# A nanobody against a Pseudomonas head-tail joining protein

Target, the head-tail joining protein: MALDFNSLLHGPVARIFGEQGQGAKALPLYTPPGGAAFEVDGVFDSAYVSLELLDGTTSSTLENTFGAALSAFQVKPVQNGMITIPRLGNTYYVRDVQPDGHGWVLLKLIKK

Starting binder, a 112-residue nanobody: EVQLVESGGGLVQAGGSLRLSCVASGITLANNLNAWYRQPPGNERDWVATIFRSTTYYADSVKGRFTVSRDNAKNTLYLQMNSLEPEDTATYYCWDSIENIWGQGTLVTVSS

Co-folded model of the target and the binder:
Amino acid sequence: MALDFNSLLHGPVARIFGEQGQGAKALPLYTPPGGAAFEVDGVFDSAYVSLELLDGTTSSTLENTFGAALSAFQVKPVQNGMITIPRLGNTYYVRDVQPDGHGWVLLKLIKK
Amino acid sequence: EVQLVESGGGLVQAGGSLRLSCVASGITLANNLNAWYRQPPGNERDWVATIFRSTTYYADSVKGRFTVSRDNAKNTLYLQMNSLEPEDTATYYCWDSIENIWGQGTLVTVSS
């Protein structure tokens, strides 16, 4: 019995590790530029990363991402759309959209 | 200028009730995701309740006692708090997800 591991990974990851699967009551929202917000569940991640500056010093910055199945979006996510995470009380602009070519999309975020 | 202003806090005996108001200016609250959070003295901010369109969500600790509502004609978010307990003592903040803005908070003190 052959399983499609790509399809099986995207669905379960959103269900298990998304905001609702982690116990959040209100789902995240995506707000298109100039458009109406809609619910979309996905995996929010926040981690500090270190960056080496041109002068040789190191800066630490917070990297925020939101990963979701592309099919969960009623319209394709784009730069300058917004992601709202009600669990955290934060809304972010989408800085970059990185599809994996297999139905998952990673949104790089900056806090609004 | 976009602004949220909370009011209605004060000192109340355990078992009592208060209604908090959050008046918005410079934005329209209708159909947005809006929420109440609280910060107990010396603790982190906790989520309390969310309203998005006609759907409401509540933290388990307040479910059945608190009711979030919105009056679109007055552009005001409300939190009705009943059966107050000393553990409800906190500064209460309202939040608008679209603008990602907070009010300055209103203090609720529940005495035993």

The site spans the target's K25–L27 loop, strand residues including L29, E39, T84, G89 and T91, helical P86, and terminal K112. Numbering is sequential along each chain, not by an antibody scheme.

Structures and outcomes here are all predicted, and no affinity is measured. Each trial mutates the template, the best binder so far, which changes only where stated.

## Trial 1: S to D at position 97

Problem: What would you expect from this CDR3 mutation?

Solution: Expect much weaker binding. Binder S97 packs against target T84 and hydrogen-bonds through its backbone to T91. Aspartate yields no reliable pose, perhaps because its charge has no partner there.

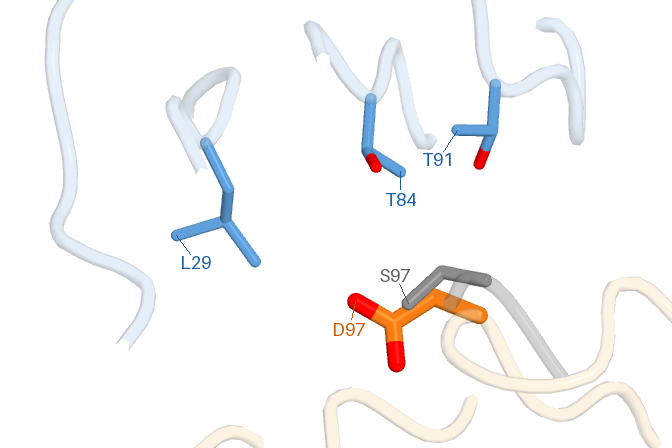
S to D at position 97 near target L29, T84 and T91, with the old side chain gray, the new orange and the target blue. Only one of the repeated predictions is pictured each time, with dashes for its possible hydrogen bonds; only those that persist from model to model count as bonds in the text.

## Trial 2: T to N at position 50, T to K at 55, Y to R at 57

Problem: Would these CDR2 mutations raise or lower predicted binding?

Solution: Raise it, and all three enter the template. Binder Y57 lies against target K25 and A26 and hydrogen-bonds to E39; R57 instead rests on L27 and forms a salt bridge with E39. K55 also pairs with E39, where T55 has no steady contact. N50 only grazes target A26 and P86, and CDR3 loses some packing. Charge pairing plausibly helps, but this trial cannot apportion credit.

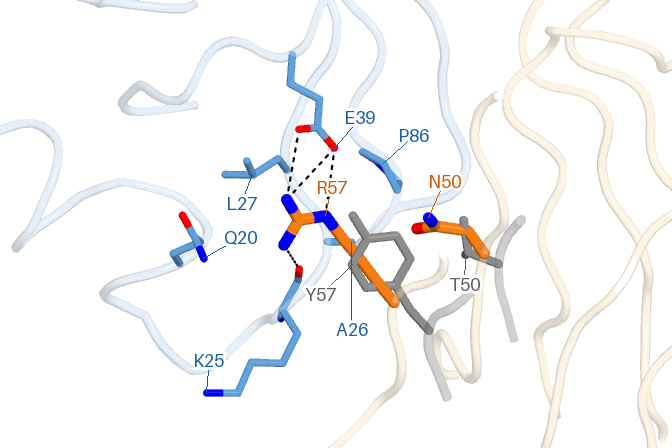
Y to R at position 57 and T to N at 50, with target A26, L27, E39 and P86.

## Trial 3: R to W at position 57

Problem: Judge this variant: does predicted binding drop?

Solution: Yes, steeply, and no convincing pose remains. Tryptophan is bulky and neutral, so it cannot replace arginine's salt bridge with target E39.

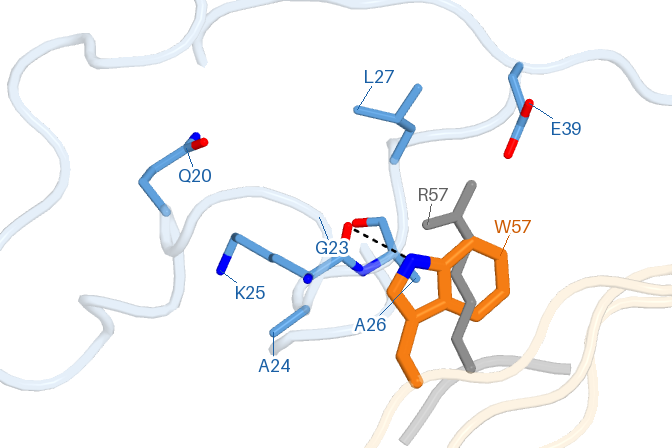
R to W at position 57, with target K25, L27 and E39.

## Trial 4: Y to I at position 58

Problem: Does this CDR2 mutation undermine the template?

Solution: No, predicted binding keeps pace, and the template stands. Binder Y58 only brushes target K25 and isoleucine makes no lasting contact, so little seems at stake.

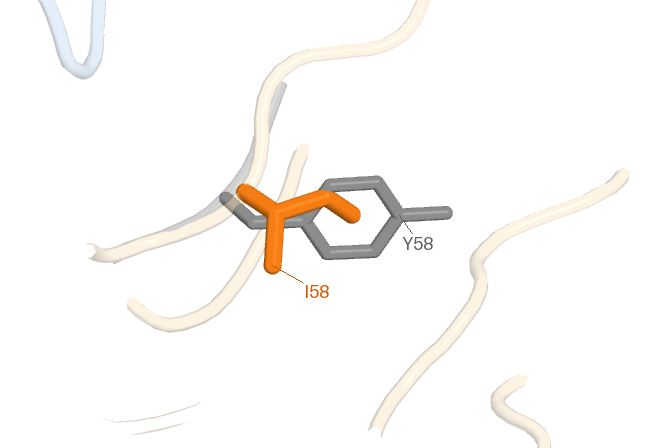
Y to I at position 58, with no target residue near enough to draw.

## Trial 5: N to E at position 50

Problem: A colleague thinks this variant binds more poorly. Does the model agree?

Solution: Yes. Glutamate packs against target A26, but binder Y37 loses its hydrogen bond to the target's G89 backbone, and binder F52 loses contact with F38 and E39. The longer, charged side chain may unsettle its neighbors.

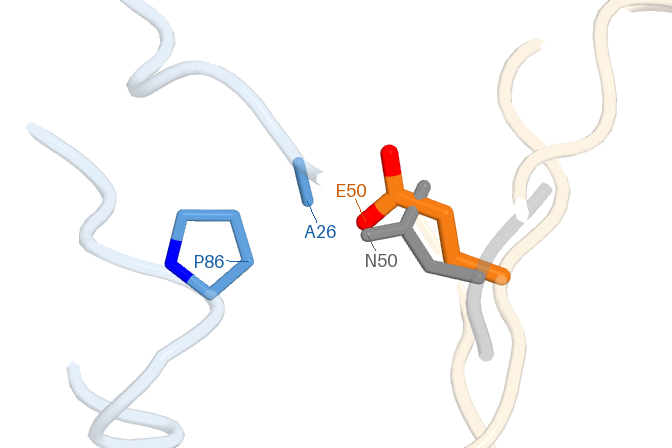
N to E at position 50, with target A26 and P86.

## Trial 6: L to D at position 33, F to Y at 52, I to M at 98

Problem: What would you expect from one mutation in each CDR?

Solution: Expect far weaker binding, with no dependable pose. Binder L33 covers target L29 and P86, F52 covers L29 and A37–E39, and I98's backbone bonds to K112. Charge on that nonpolar patch is a plausible cause, though not an isolated one.

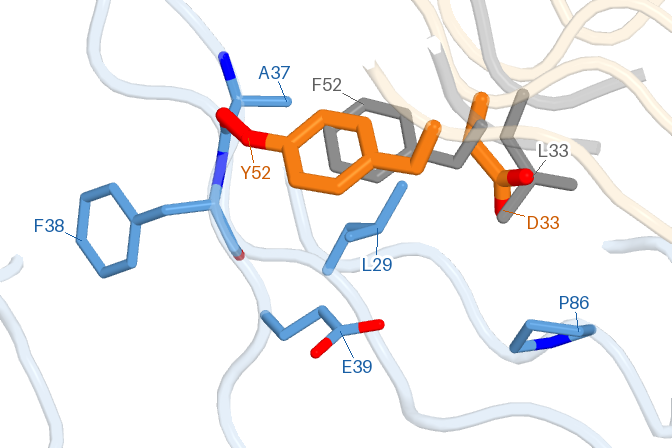
F to Y at position 52 and L to D at 33, with target L29, F38 and P86.

## Trial 7: L to I at position 33, R to H at 57, I to Q at 98

Problem: Would this set raise or lower predicted binding?

Solution: Lower it greatly, leaving the pose uncertain. Histidine, short and mostly neutral, is a poor partner for target E39, though the other mutations may contribute.

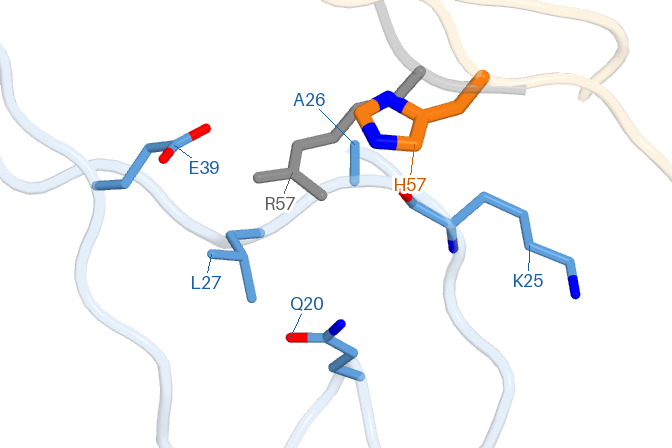
R to H at position 57, with target L27 and E39.

## Trial 8: N to T at position 50, R to Y at 57, S to N at 97

Problem: Does predicted binding drop with these mutations?

Solution: Yes. Binder T50 and Y57 resume their starting contacts, trading the salt bridge to target E39 for a hydrogen bond. N97 adds a hydrogen bond to target T84, but its own effect cannot be separated here.

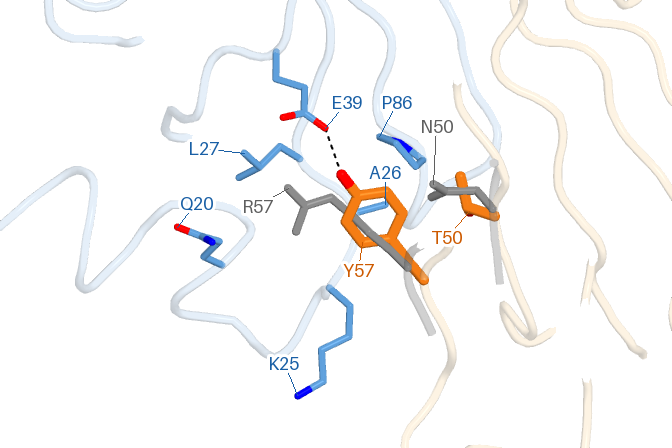
R to Y at position 57 and N to T at 50, with target K25, A26 and E39.

## Trial 9: K to R at position 55, R to G at 57, I to D at 98

Problem: Does this combination undermine the template?

Solution: Yes, badly, by the prediction. Binder R55 keeps a salt bridge with target E39, but G57 has no steady contact and D98 loses the backbone bond to K112. A positive charge at 55 apparently cannot offset these losses.

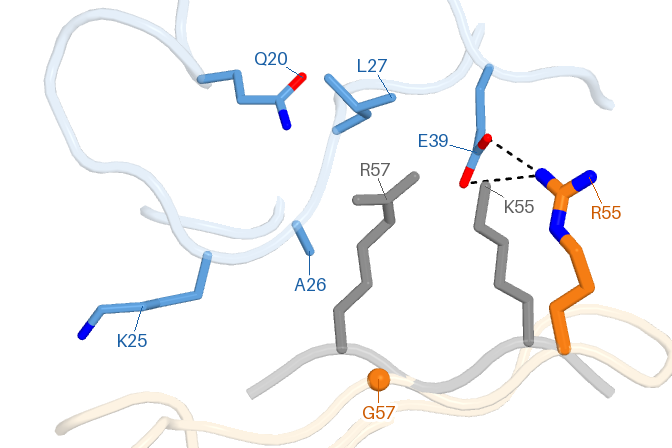
R to G at position 57 and K to R at 55, with target L27 and E39.

## Trial 10: R to Y at position 57

Problem: Is my colleague right to expect poorer binding from this reversion alone?

Solution: Yes, the predicted loss is large. Tyrosine packs against target K25 and A26 and hydrogen-bonds to E39, but gives up the salt bridge and the L27 contact. This isolates arginine's value in the template. The contacts do not clearly explain why trial 8 suffers less.

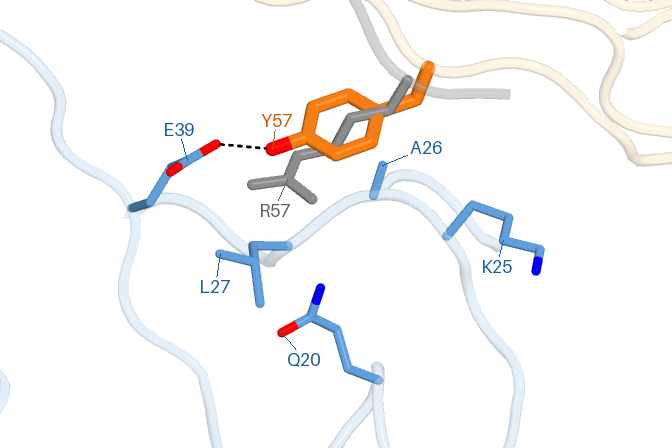
R to Y at position 57, with target K25, A26 and E39.

## Trial 11: A to K at position 30, R to K at 57, S to N at 97

Problem: What would you expect from this trio?

Solution: Expect much weaker binding, with no trustworthy pose. Binder A30, in CDR1, has no steady target contact to lose, and K57 keeps the charge facing target E39. The cause is unresolved here.

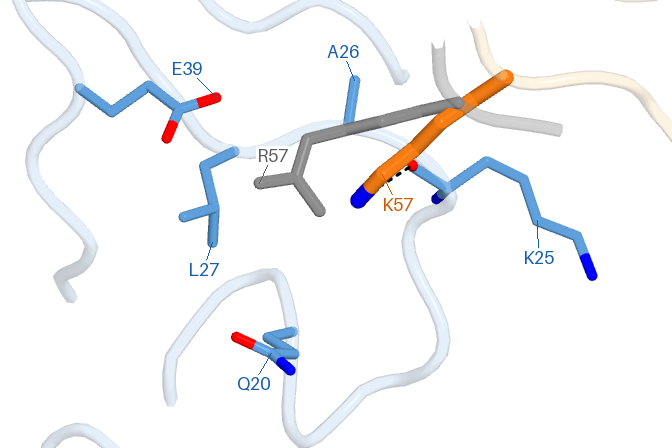
R to K at position 57, with target L27 and E39.

## Trial 12: R to S at position 57, Y to G at 58, E to V at 99

Problem: Would these mutations raise or lower predicted binding?

Solution: Lower it sharply. Binder S57 only skims target K25, and G58 loses a faint contact there. Position 99 grazes target K112 before and after. The lost salt bridge to E39 is the likeliest cause.

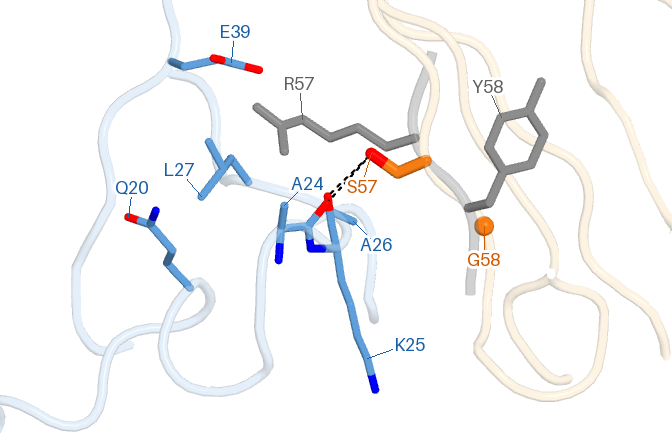
R to S at position 57 and Y to G at 58, with target K25, L27 and E39.

## Trial 13: R to S at position 57, S to D at 97, I to L at 98

Problem: Judge this variant: does predicted binding drop?

Solution: Yes, a long way, and no pose is credible. It removes the salt bridge from binder R57 to target E39 and repeats trial 1's aspartate; either might suffice.

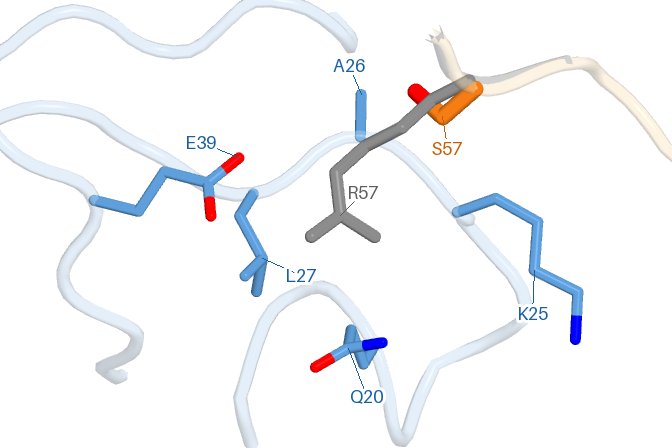
R to S at position 57, laid onto the earlier design's pose, with target L27 and E39.

## Trial 14: R to K at position 57

Problem: Does this mutation alone undermine the template?

Solution: Yes, predicted binding falls heavily, with no settled pose. Charge alone appears insufficient. Arginine's longer reach and flat guanidinium group may let it engage target E39 while lying against L27.

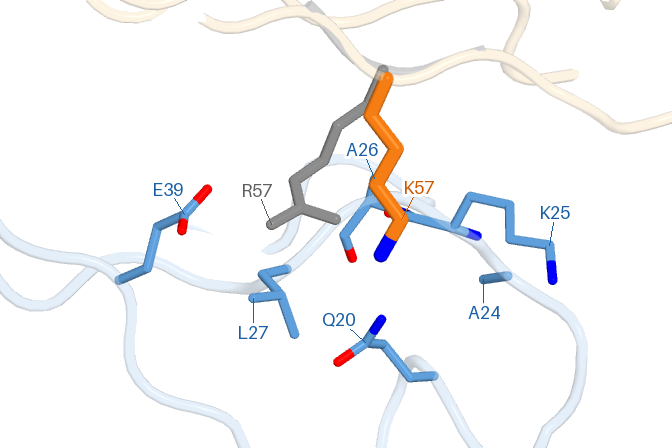
R to K at position 57, laid onto the earlier design's pose, with target L27 and E39.

## Trial 15: L to T at position 33, F to I at 52, R to L at 53

Problem: My colleague expects poorer binding from this set. Do you?

Solution: Yes, far poorer, and the model finds no firm pose. Smaller side chains at 33 and 52 may leave target L29 uncovered, while R53, which hydrogen-bonds to the target's A37 backbone, is replaced too. Their effects cannot be separated.

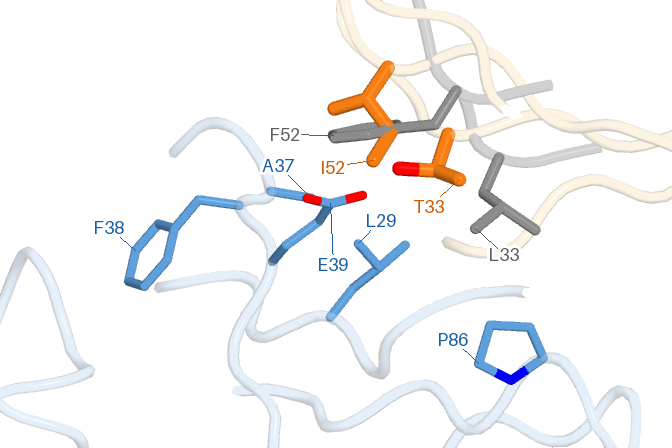
F to I at position 52 and L to T at 33, with target L29, F38 and P86.

## Trial 16: S to N at position 97

Problem: What would you expect from this mutation alone?

Solution: Expect stronger binding; N97 joins the template. Asparagine keeps the backbone bond to target T91 and adds packing and a hydrogen bond with T84. Its neutral amide seems to suit that threonine where aspartate's charge does not. The losses in trials 8 and 11 therefore probably stem from the accompanying mutations.

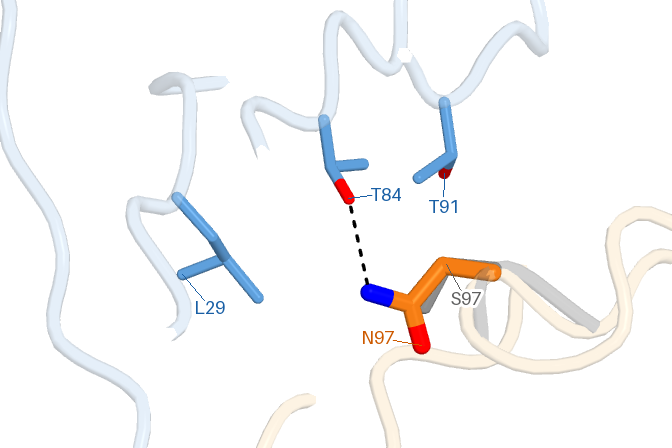
S to N at position 97, with target L29, T84 and T91.

## Trial 17: F to R at position 52

Problem: Would this CDR2 mutation raise or lower predicted binding?

Solution: Lower it drastically, with no reliable pose. Although target E39 is close, binder F52 also packs against L29, A37 and F38, a nonpolar surface that probably favors a ring over a charge.

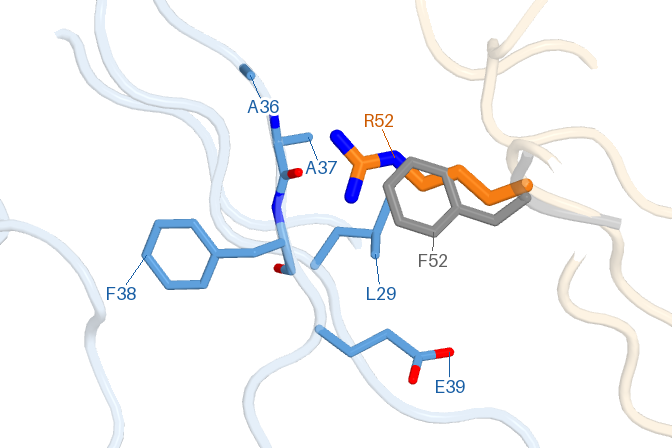
F to R at position 52, laid onto the earlier design's pose, with target L29, A37, F38 and E39.

## Trial 18: I to L at position 98

Problem: Does predicted binding drop with this CDR3 mutation?

Solution: Yes. The backbone hydrogen bond to target K112 disappears, and leucine only brushes M82 and K112. Isoleucine's branching near the backbone may help position the loop.

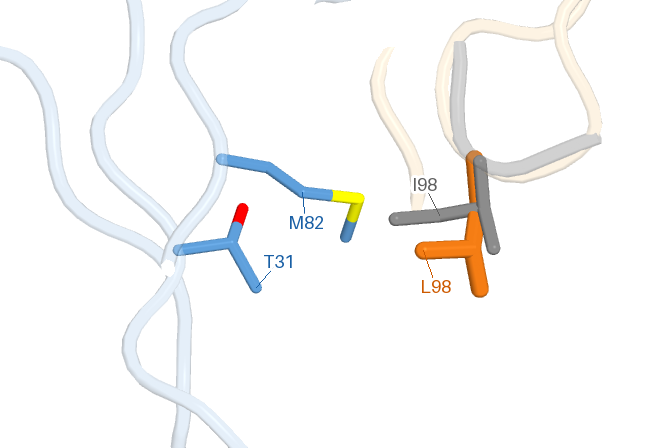
I to L at position 98, with target T31 and M82.

## Trial 19: N to F at position 97

Problem: Does this mutation undermine the template?

Solution: Yes, severely in the model, which offers no convincing pose. Phenylalanine's ring cannot supply asparagine's hydrogen bond to target T84 and may crowd the site.

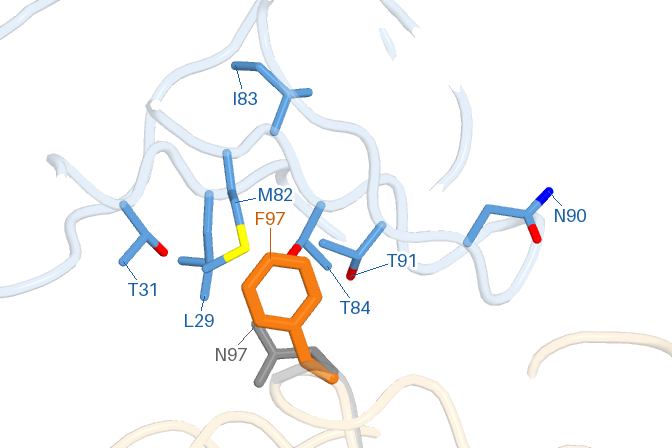
N to F at position 97, laid onto the earlier design's pose, with target M82, T84 and T91.

## The resulting design

The best design is trial 16's, carrying N50, K55, R57 and N97. Its predicted binding is far better than the starting binder's, with moderate confidence in the interface.

Final binder: EVQLVESGGGLVQAGGSLRLSCVASGITLANNLNAWYRQPPGNERDWVANIFRSKTRYADSVKGRFTVSRDNAKNTLYLQMNSLEPEDTATYYCWDNIENIWGQGTLVTVSS

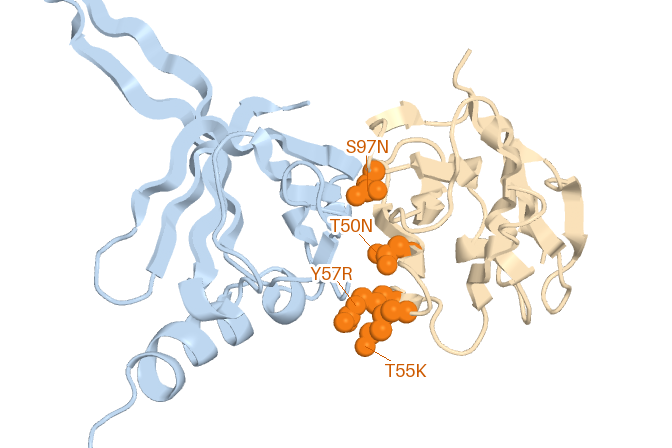
The final complex, target pale blue and binder pale orange, with side chains that differ from the start as orange spheres.

## What this target wants

The predictions favor arginine at binder position 57, spanning target L27 and E39; even lysine is no substitute. They favor a small, neutral amide at 97 beside target T84, and isoleucine at 98, whose backbone bonds to K112. Binder F52 and L33 provide nonpolar cover for target L29, although L33 is never tested alone.

Binder framework residues Y37, W47 and W102, with CDR3's W95, supply aromatic packing around target A26, P86 and G89, but are never varied. Position 58 tolerates isoleucine. The separate worth of N50 and K55 is uncertain, and neither makes a firm contact in the final model.

The predictions argue against replacing binder R57, and against glutamate at 50, arginine at 52, aspartate or phenylalanine at 97, and leucine at 98.